# Side-chain swaps in a minibinder against chorismate mutase

An arginine stands out on the surface of chorismate mutase from Streptococcus uberis, presenting its long, positively charged side chain near the point where a loop gives way to a helix. This enzyme is the target of a 90-residue minibinder.

Target sequence: MDLVKIRTEIDKIDQELVQLLEKRLELVSLVADYKKNNKLDVLDRNREEVVLEKVASTVKNKKLENAIKLTYQGIMASSRHYQKERLKKHDEHQ

Starting binder sequence: NELTEDEELLVLTQLKNLLEDLIWDVANESGQIETTADAILDVLAKNRPSKRIIEEAIEMAFRNKQPSEETRKKVMAIVERVLKRAAALQ

All structures and effects described here come from computation, and none is measured in an experiment. Each trial makes one or more swaps in the incumbent, the best design so far, and is compared with it. Target residues are marked as such, and all others belong to the binder.

## The binder's first and second helices

Trial 1 makes D25S+A39Q, removing a charge from helix 1 and lengthening a side chain on helix 2. The starting design has no reliable placement on the target, so neither old residue has assignable contacts. The pair is expected to reduce affinity and is dropped. The variant cannot be placed either, which leaves the cause unknown.

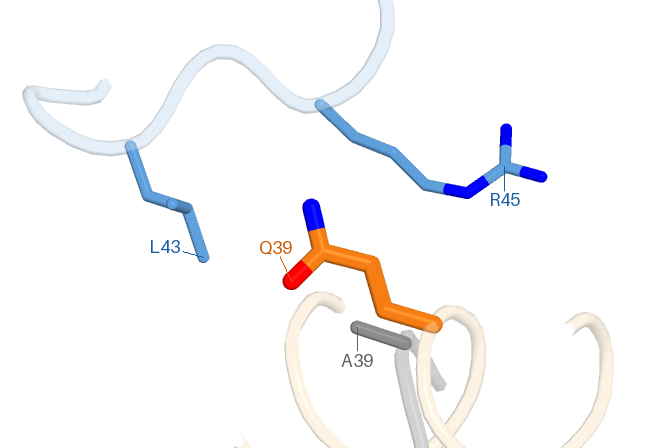
A39Q is shown near target L43 and R45, with the old side chain gray, the new one orange and target residues blue. The close-ups each come from a single predicted structure, whose polar contacts are dashed; the discussion ignores those that don't recur across predictions.

Trial 2 makes Q32E on helix 2, replacing an amide, whose partners are likewise undefined, with a carboxylate of similar size. The swap is expected to enhance affinity, and this design becomes the incumbent. The binder now has a defined position, with E32 resting against target D41 and V42 and hydrogen bonding to the backbone of target V42 and L43. A carboxylate is a strong acceptor for the exposed backbone amides of a loop, which probably outweighs repulsion from target D41.

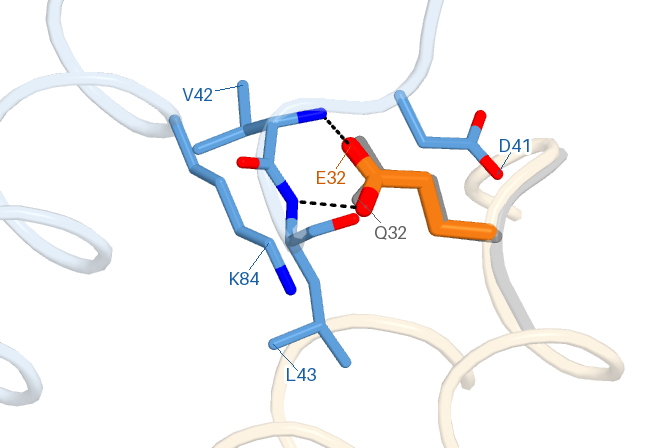
Q32E is shown with target D41, V42, L43 and K84.

## The central helical face and the target loop

Trial 3 makes N17Y on helix 1, where the asparagine lies against target A77. A large reduction in affinity is expected, and the incumbent stands. The model no longer settles on a binding position, so no contacts explain why the aromatic ring fares badly in this sequence.

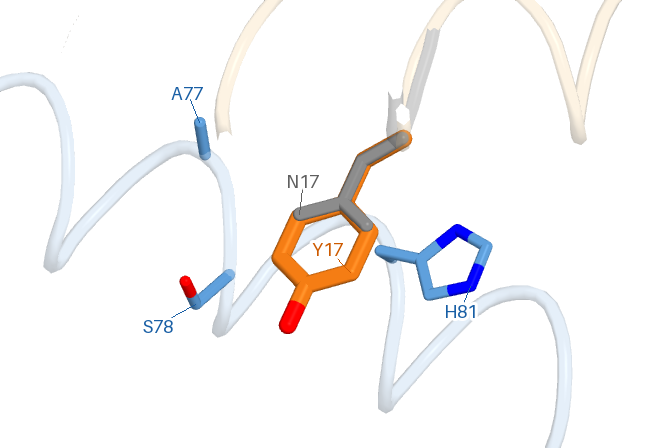
N17Y is shown with target A77, S78 and H81, the old binder overlaid on the new pose.

In trial 4, T13S removes a methyl group from a helix 1 residue that touches target L70. Affinity is expected to stay about the same, and the incumbent keeps T13. The serine hydrogen bonds to target Q73, while both it and L9 are now out of contact with target L70. The polar gain may roughly cancel the nonpolar loss.

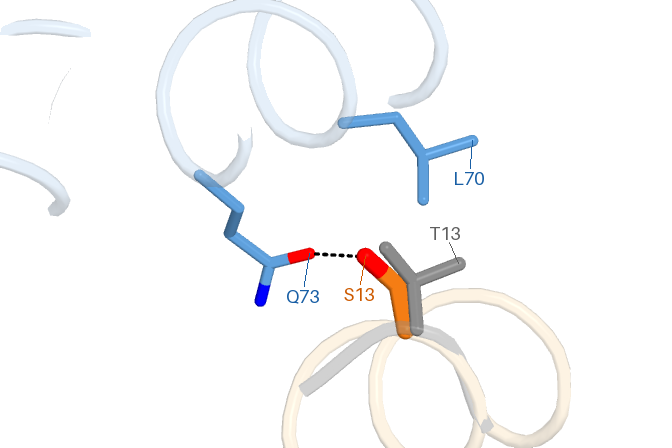
T13S appears beside target L70 and Q73.

Trial 5 makes E32Y, replacing the glutamate that bonds to the backbone of target V42 and L43. This is expected to reduce affinity sharply, so E32 stays. The tyrosine variant has no dependable placement. A bulky, neutral phenol probably cannot reproduce the way a carboxylate meets the loop.

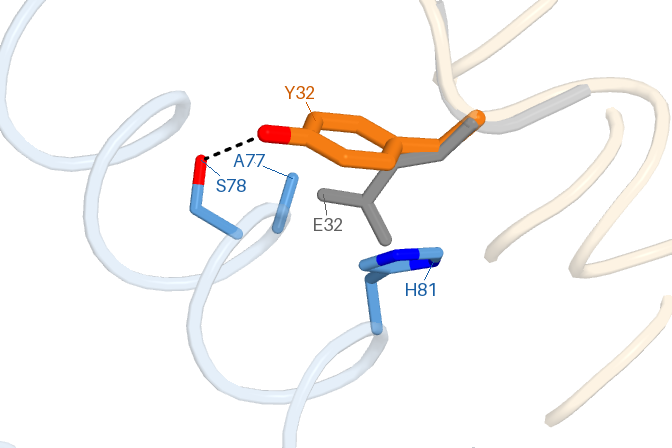
E32Y is shown with target A77, S78 and H81, the old binder overlaid on the new pose.

## The two ends of helix 1

Trial 6 makes L10A+W24F. L10 sits against target K69 and L70 and makes a backbone hydrogen bond with target Q73. W24 lies along target K84, E85 and K88, and hydrogen bonds to that glutamate. Together the swaps are expected to reduce affinity greatly, and neither is kept. The binding position becomes uncertain. Both swaps remove nonpolar surface, and phenylalanine also lacks the indole NH donor, but their effects cannot be separated.

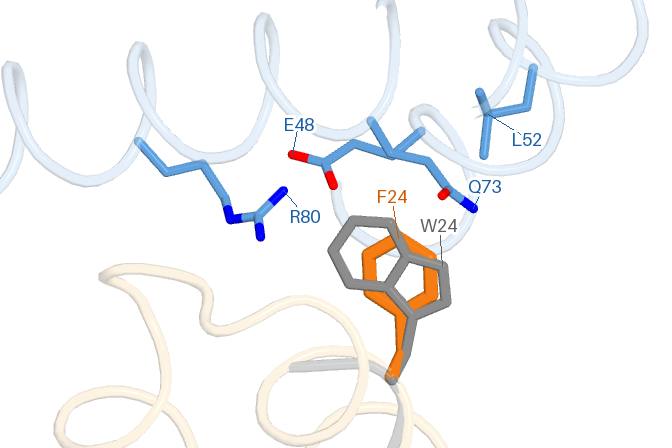
W24F is shown with target E48, L52, Q73 and R80, the old binder overlaid on the new pose.

Trial 7 makes L10T, changing only the leucine beside target K69 and L70. Reduced affinity is expected, and L10 remains. Threonine keeps the backbone hydrogen bond with target Q73 but gives up the packing. Elsewhere T13 gains contact with target Q73 and D21 bonds to target H81, while D42 loses its salt bridge to target R45. The short, polar side chain seems unable to cover the patch that leucine reaches.

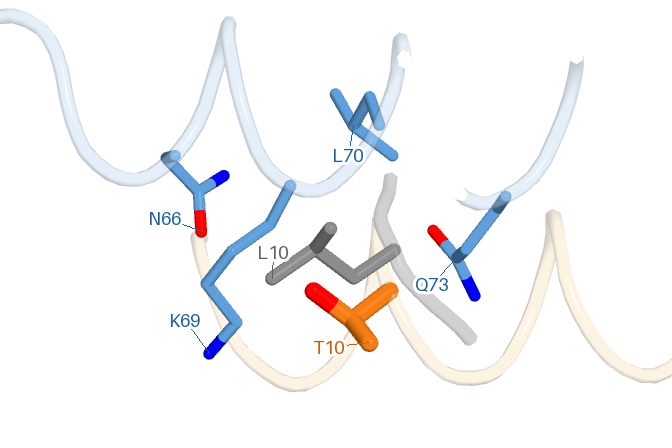
L10T is drawn among target N66, K69, L70 and Q73.

In trial 8, W24E puts an acid in place of the ring that lies on target K84, E85 and K88. The swap is expected to reduce affinity by a wide margin and is discarded. No trustworthy complex emerges. Although glutamate could pair with the lysines, this site probably favors a broad ring over their aliphatic stems, and target E85 may repel an acid.

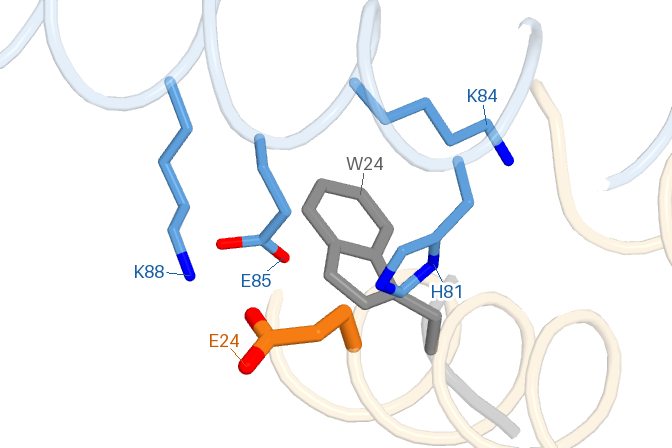
W24E is shown with target H81, K84, E85 and K88.

Trial 9 makes D6Y near the start of helix 1, where aspartate touches and hydrogen bonds to target N66. The incumbent holds, as the swap is expected to reduce affinity. Tyrosine still touches target N66 but forms no hydrogen bond, and L10 loses its backbone bond with target Q73. The added bulk apparently does not repay those polar losses.

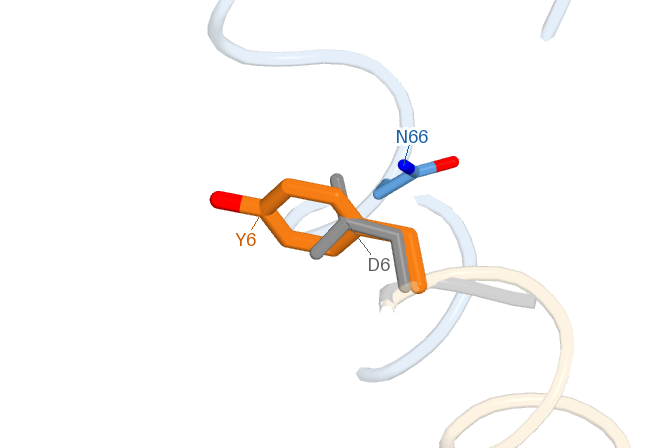
D6Y appears next to target N66.

## Around the target's arginines

Trial 10 makes E32D+D42E on helix 2. E32 holds the target loop, while D42 forms a salt bridge with target R45 and lies near the like-charged target E49. The combination is expected to reduce affinity and is not retained. Neither new residue can be placed with confidence. Because both charges are preserved, side-chain reach probably matters at one or both positions.

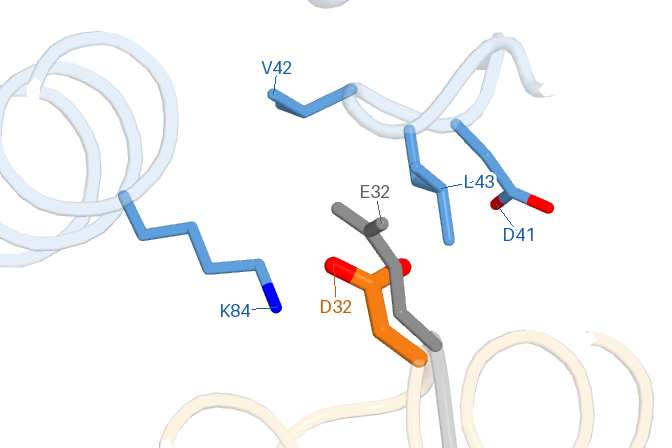
E32D is shown with target D41, V42, L43 and K84.

Trial 11, D21W+E32Y, replaces the helix 1 aspartate paired with target R80 and the glutamate at the target loop. A steep reduction in affinity is expected, so both acids stay. The complex is poorly defined. E32Y alone has a similar outcome in trial 5, so little can be concluded about D21W.

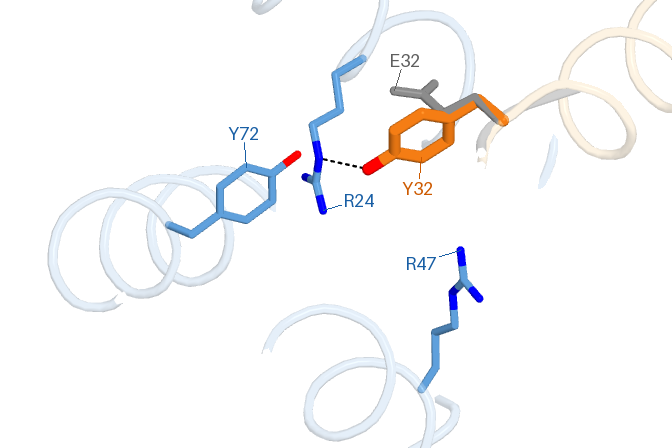
E32Y is shown with target R24, R47 and Y72, the old binder overlaid on the new pose.

Trial 12 makes Q14E on helix 1, where glutamine only grazes target Q73. The swap is expected to enhance affinity and joins Q32E in the incumbent. E14 forms a salt bridge with target R45, which also pairs with D42. The likely benefit is that a nearly idle side chain gains a charged partner without added bulk, letting both binder helices engage the same arginine.

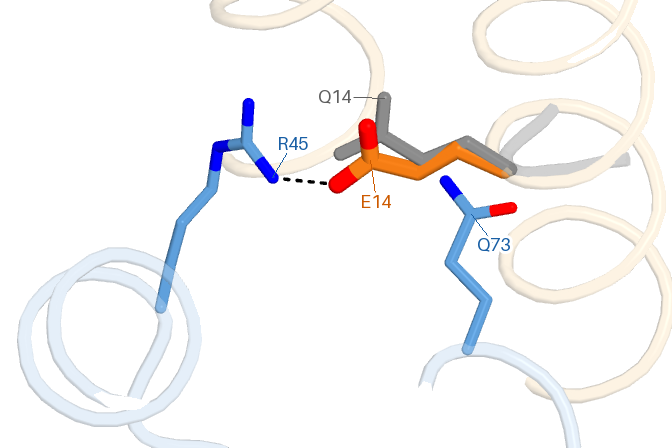
Q14E is drawn with target R45 and Q73.

## Helix 1 along target N66 to A77

Trial 13 makes L9E+T13S, changing residues a helical turn apart that both rest on target L70. Enhanced affinity is expected, and both swaps are carried forward. E9 keeps the contact with target L70 and hydrogen bonds to target N66, while S13 bonds to target Q73. L10 now also touches target N66, although D6 loses its hydrogen bond there.

Glutamate may suit position 9 because its methylenes can pack while its tip reaches a polar partner. The neutral result for T13S in trial 4 points toward L9E, but that trial uses an earlier incumbent, so the credit stays with the pair.

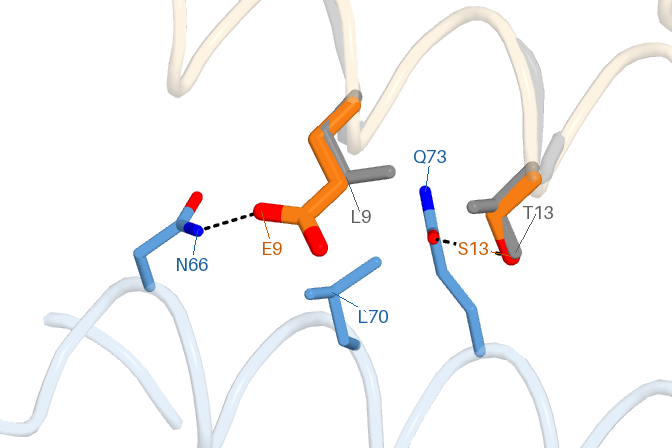
L9E+T13S is shown with target N66, L70 and Q73.

Trial 14 makes N17Y on the current incumbent, where the asparagine still lies against target A77. This time the swap is expected to enhance affinity, and it is adopted. Y17 spreads across target Q73, G74 and A77, where the small glycine and alanine plausibly leave a shallow space for a ring. This variant differs from that of trial 3 only by L9E+T13S+Q14E. Those swaps may steady helix 1 or make room for the tyrosine, though the contacts do not say which. The value of a swap can thus reverse when its neighbors change.

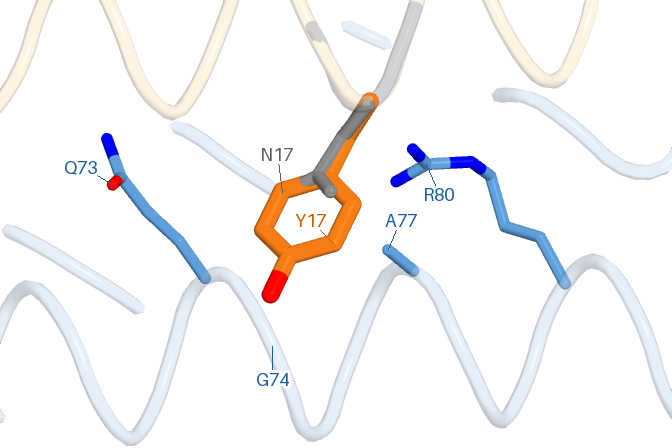
N17Y is shown with target Q73, G74, A77 and R80.

## Helix 2 and the early turns of helix 1

Trial 15 makes E9M+E32F. E9 bonds to target N66 and touches target L70, and E32 bonds to the target loop's backbone. The pair is expected to reduce affinity severely and is set aside. No reliable binding position remains. Both new side chains are nonpolar and unlikely to maintain those hydrogen bonds. Trial 5 suggests that a ring at position 32 could be enough to cause the loss, leaving the effect of E9M unknown.

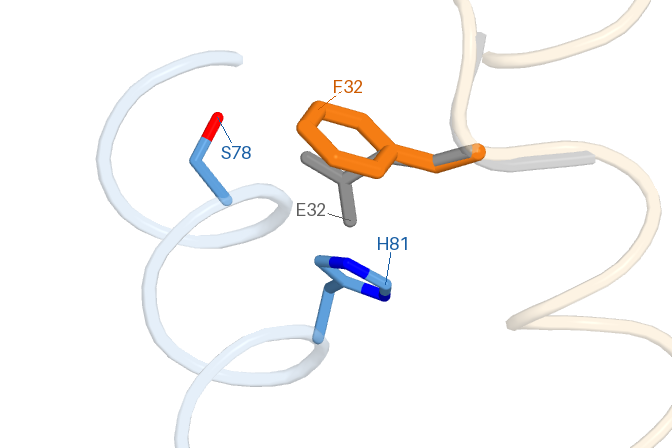
E32F is shown with target S78 and H81, the old binder overlaid on the new pose.

In trial 16, L44I alters a helix 2 residue that has no lasting contact with the target. Essentially unchanged affinity is expected, and L44 stays. Isoleucine finds no steady partner either, which fits a conservative swap outside the interface.

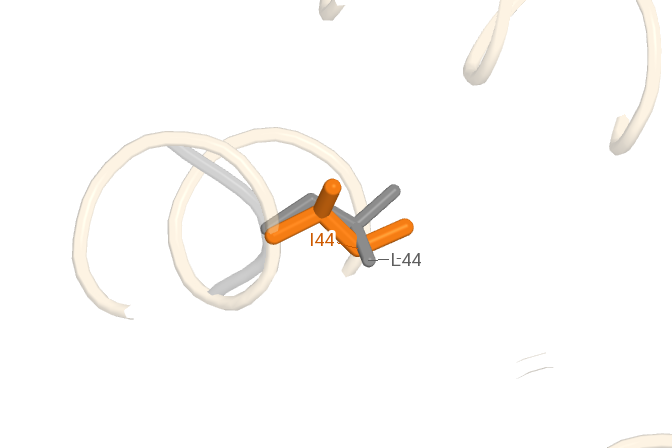
L44I is shown with no target residue close enough to be drawn.

Trial 17 makes L10E+E32H. L10 lies against target N66, K69 and L70, and E32 engages target D41, V42 and L43. The swaps are expected to reduce affinity greatly, leaving the incumbent in place. The variant cannot be positioned reliably. A charge in leucine's packing site and the loss of the carboxylate at the loop are both plausible causes, and this trial does not distinguish them.

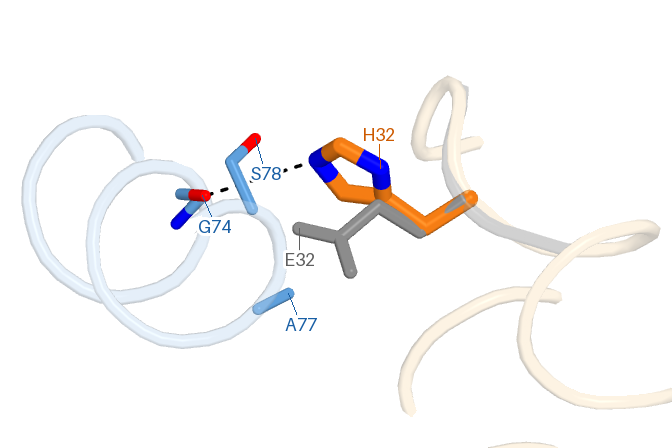
E32H is shown with target G74, A77 and S78, the old binder overlaid on the new pose.

Trial 18, E9D+V43L, shortens the acid that contacts target N66 and L70 and enlarges a helix 2 valine that just brushes target R45. Affinity is expected to be about level, and neither swap is taken up. D9 makes only glancing contact with target N66 and L70, and the binder's L43 remains marginal at target R45. T35 also loses its packing against target L43, and K46 its salt bridge to target E49. The contacts do not explain why these losses cost so little.

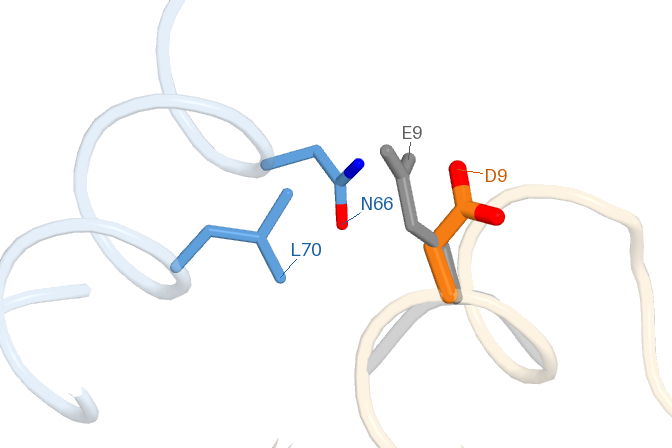
E9D appears beside target N66 and L70.

Trial 19 makes E14Q, returning the glutamate paired with target R45 to its original amide. A large reduction in affinity is expected, and E14 is retained. The binding position is no longer well defined. As the two side chains are nearly the same size, the lost charge is the likely cause, in agreement with trial 12. Earlier incumbents hold a defined position with Q14, so reliance on this salt bridge seems to vary with the surrounding sequence.

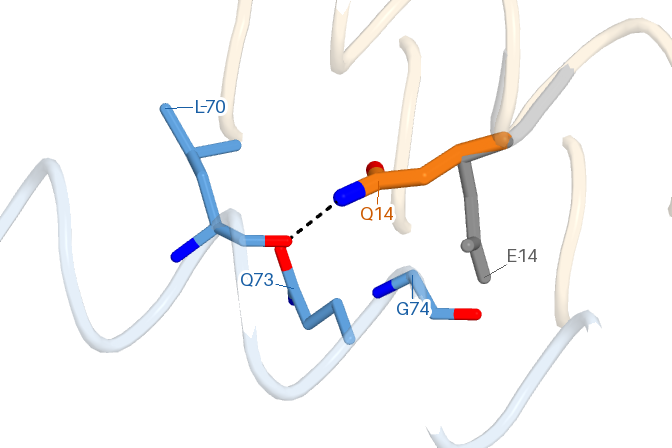
E14Q is shown with target L70, Q73 and G74, the old binder overlaid on the new pose.

## The whole interface

The best design is the incumbent from trial 14, which carries L9E+T13S+Q14E+N17Y+Q32E. Together these swaps are expected to enhance affinity greatly over the start, and the interface is predicted with confidence.

Final binder sequence: NELTEDEEELVLSELKYLLEDLIWDVANESGEIETTADAILDVLAKNRPSKRIIEEAIEMAFRNKQPSEETRKKVMAIVERVLKRAAALQ

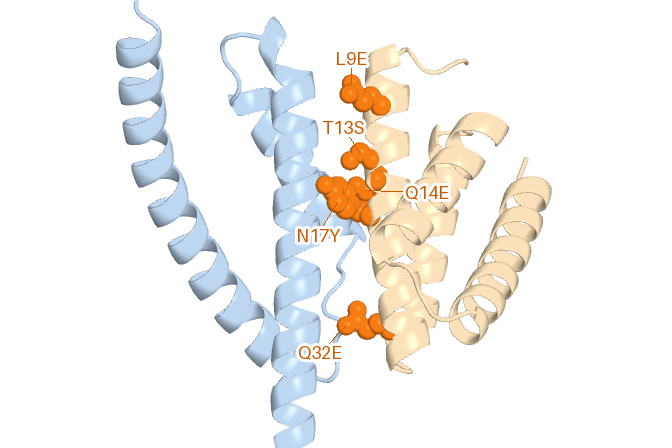
The final complex is shown with the target pale blue, the binder pale orange and the side chains that differ from the start as orange spheres.

The predictions favor a binder with well-placed carboxylates, above all E14 against target R45 and E32 against the backbone of target V42 and L43. On helix 2, D42 shares that arginine, T35 contacts the target loop and K46 pairs with target E49. On helix 1, D21 and D25 pair with target R80 and K84. These supporting contacts appear in the model, but no single swap tests them.

Along helix 1, the predictions favor leucine at position 10 against target K69 and L70, and tryptophan at position 24 across target K84, E85 and K88. Tyrosine suits position 17, over target G74 and A77, but is favored only in the design that already has E9, S13 and E14. Near target N66 and Q73, the preferred design uses polar side chains, with aspartate rather than tyrosine at position 6, an acid at 9 and a small hydroxyl residue at 13.

The predictions argue against neutralizing position 14, putting a ring at position 32, shrinking L10 or exchanging W24 for an acid. They also caution against treating aspartate and glutamate as interchangeable at positions 32 and 42, where reach appears to matter along with charge.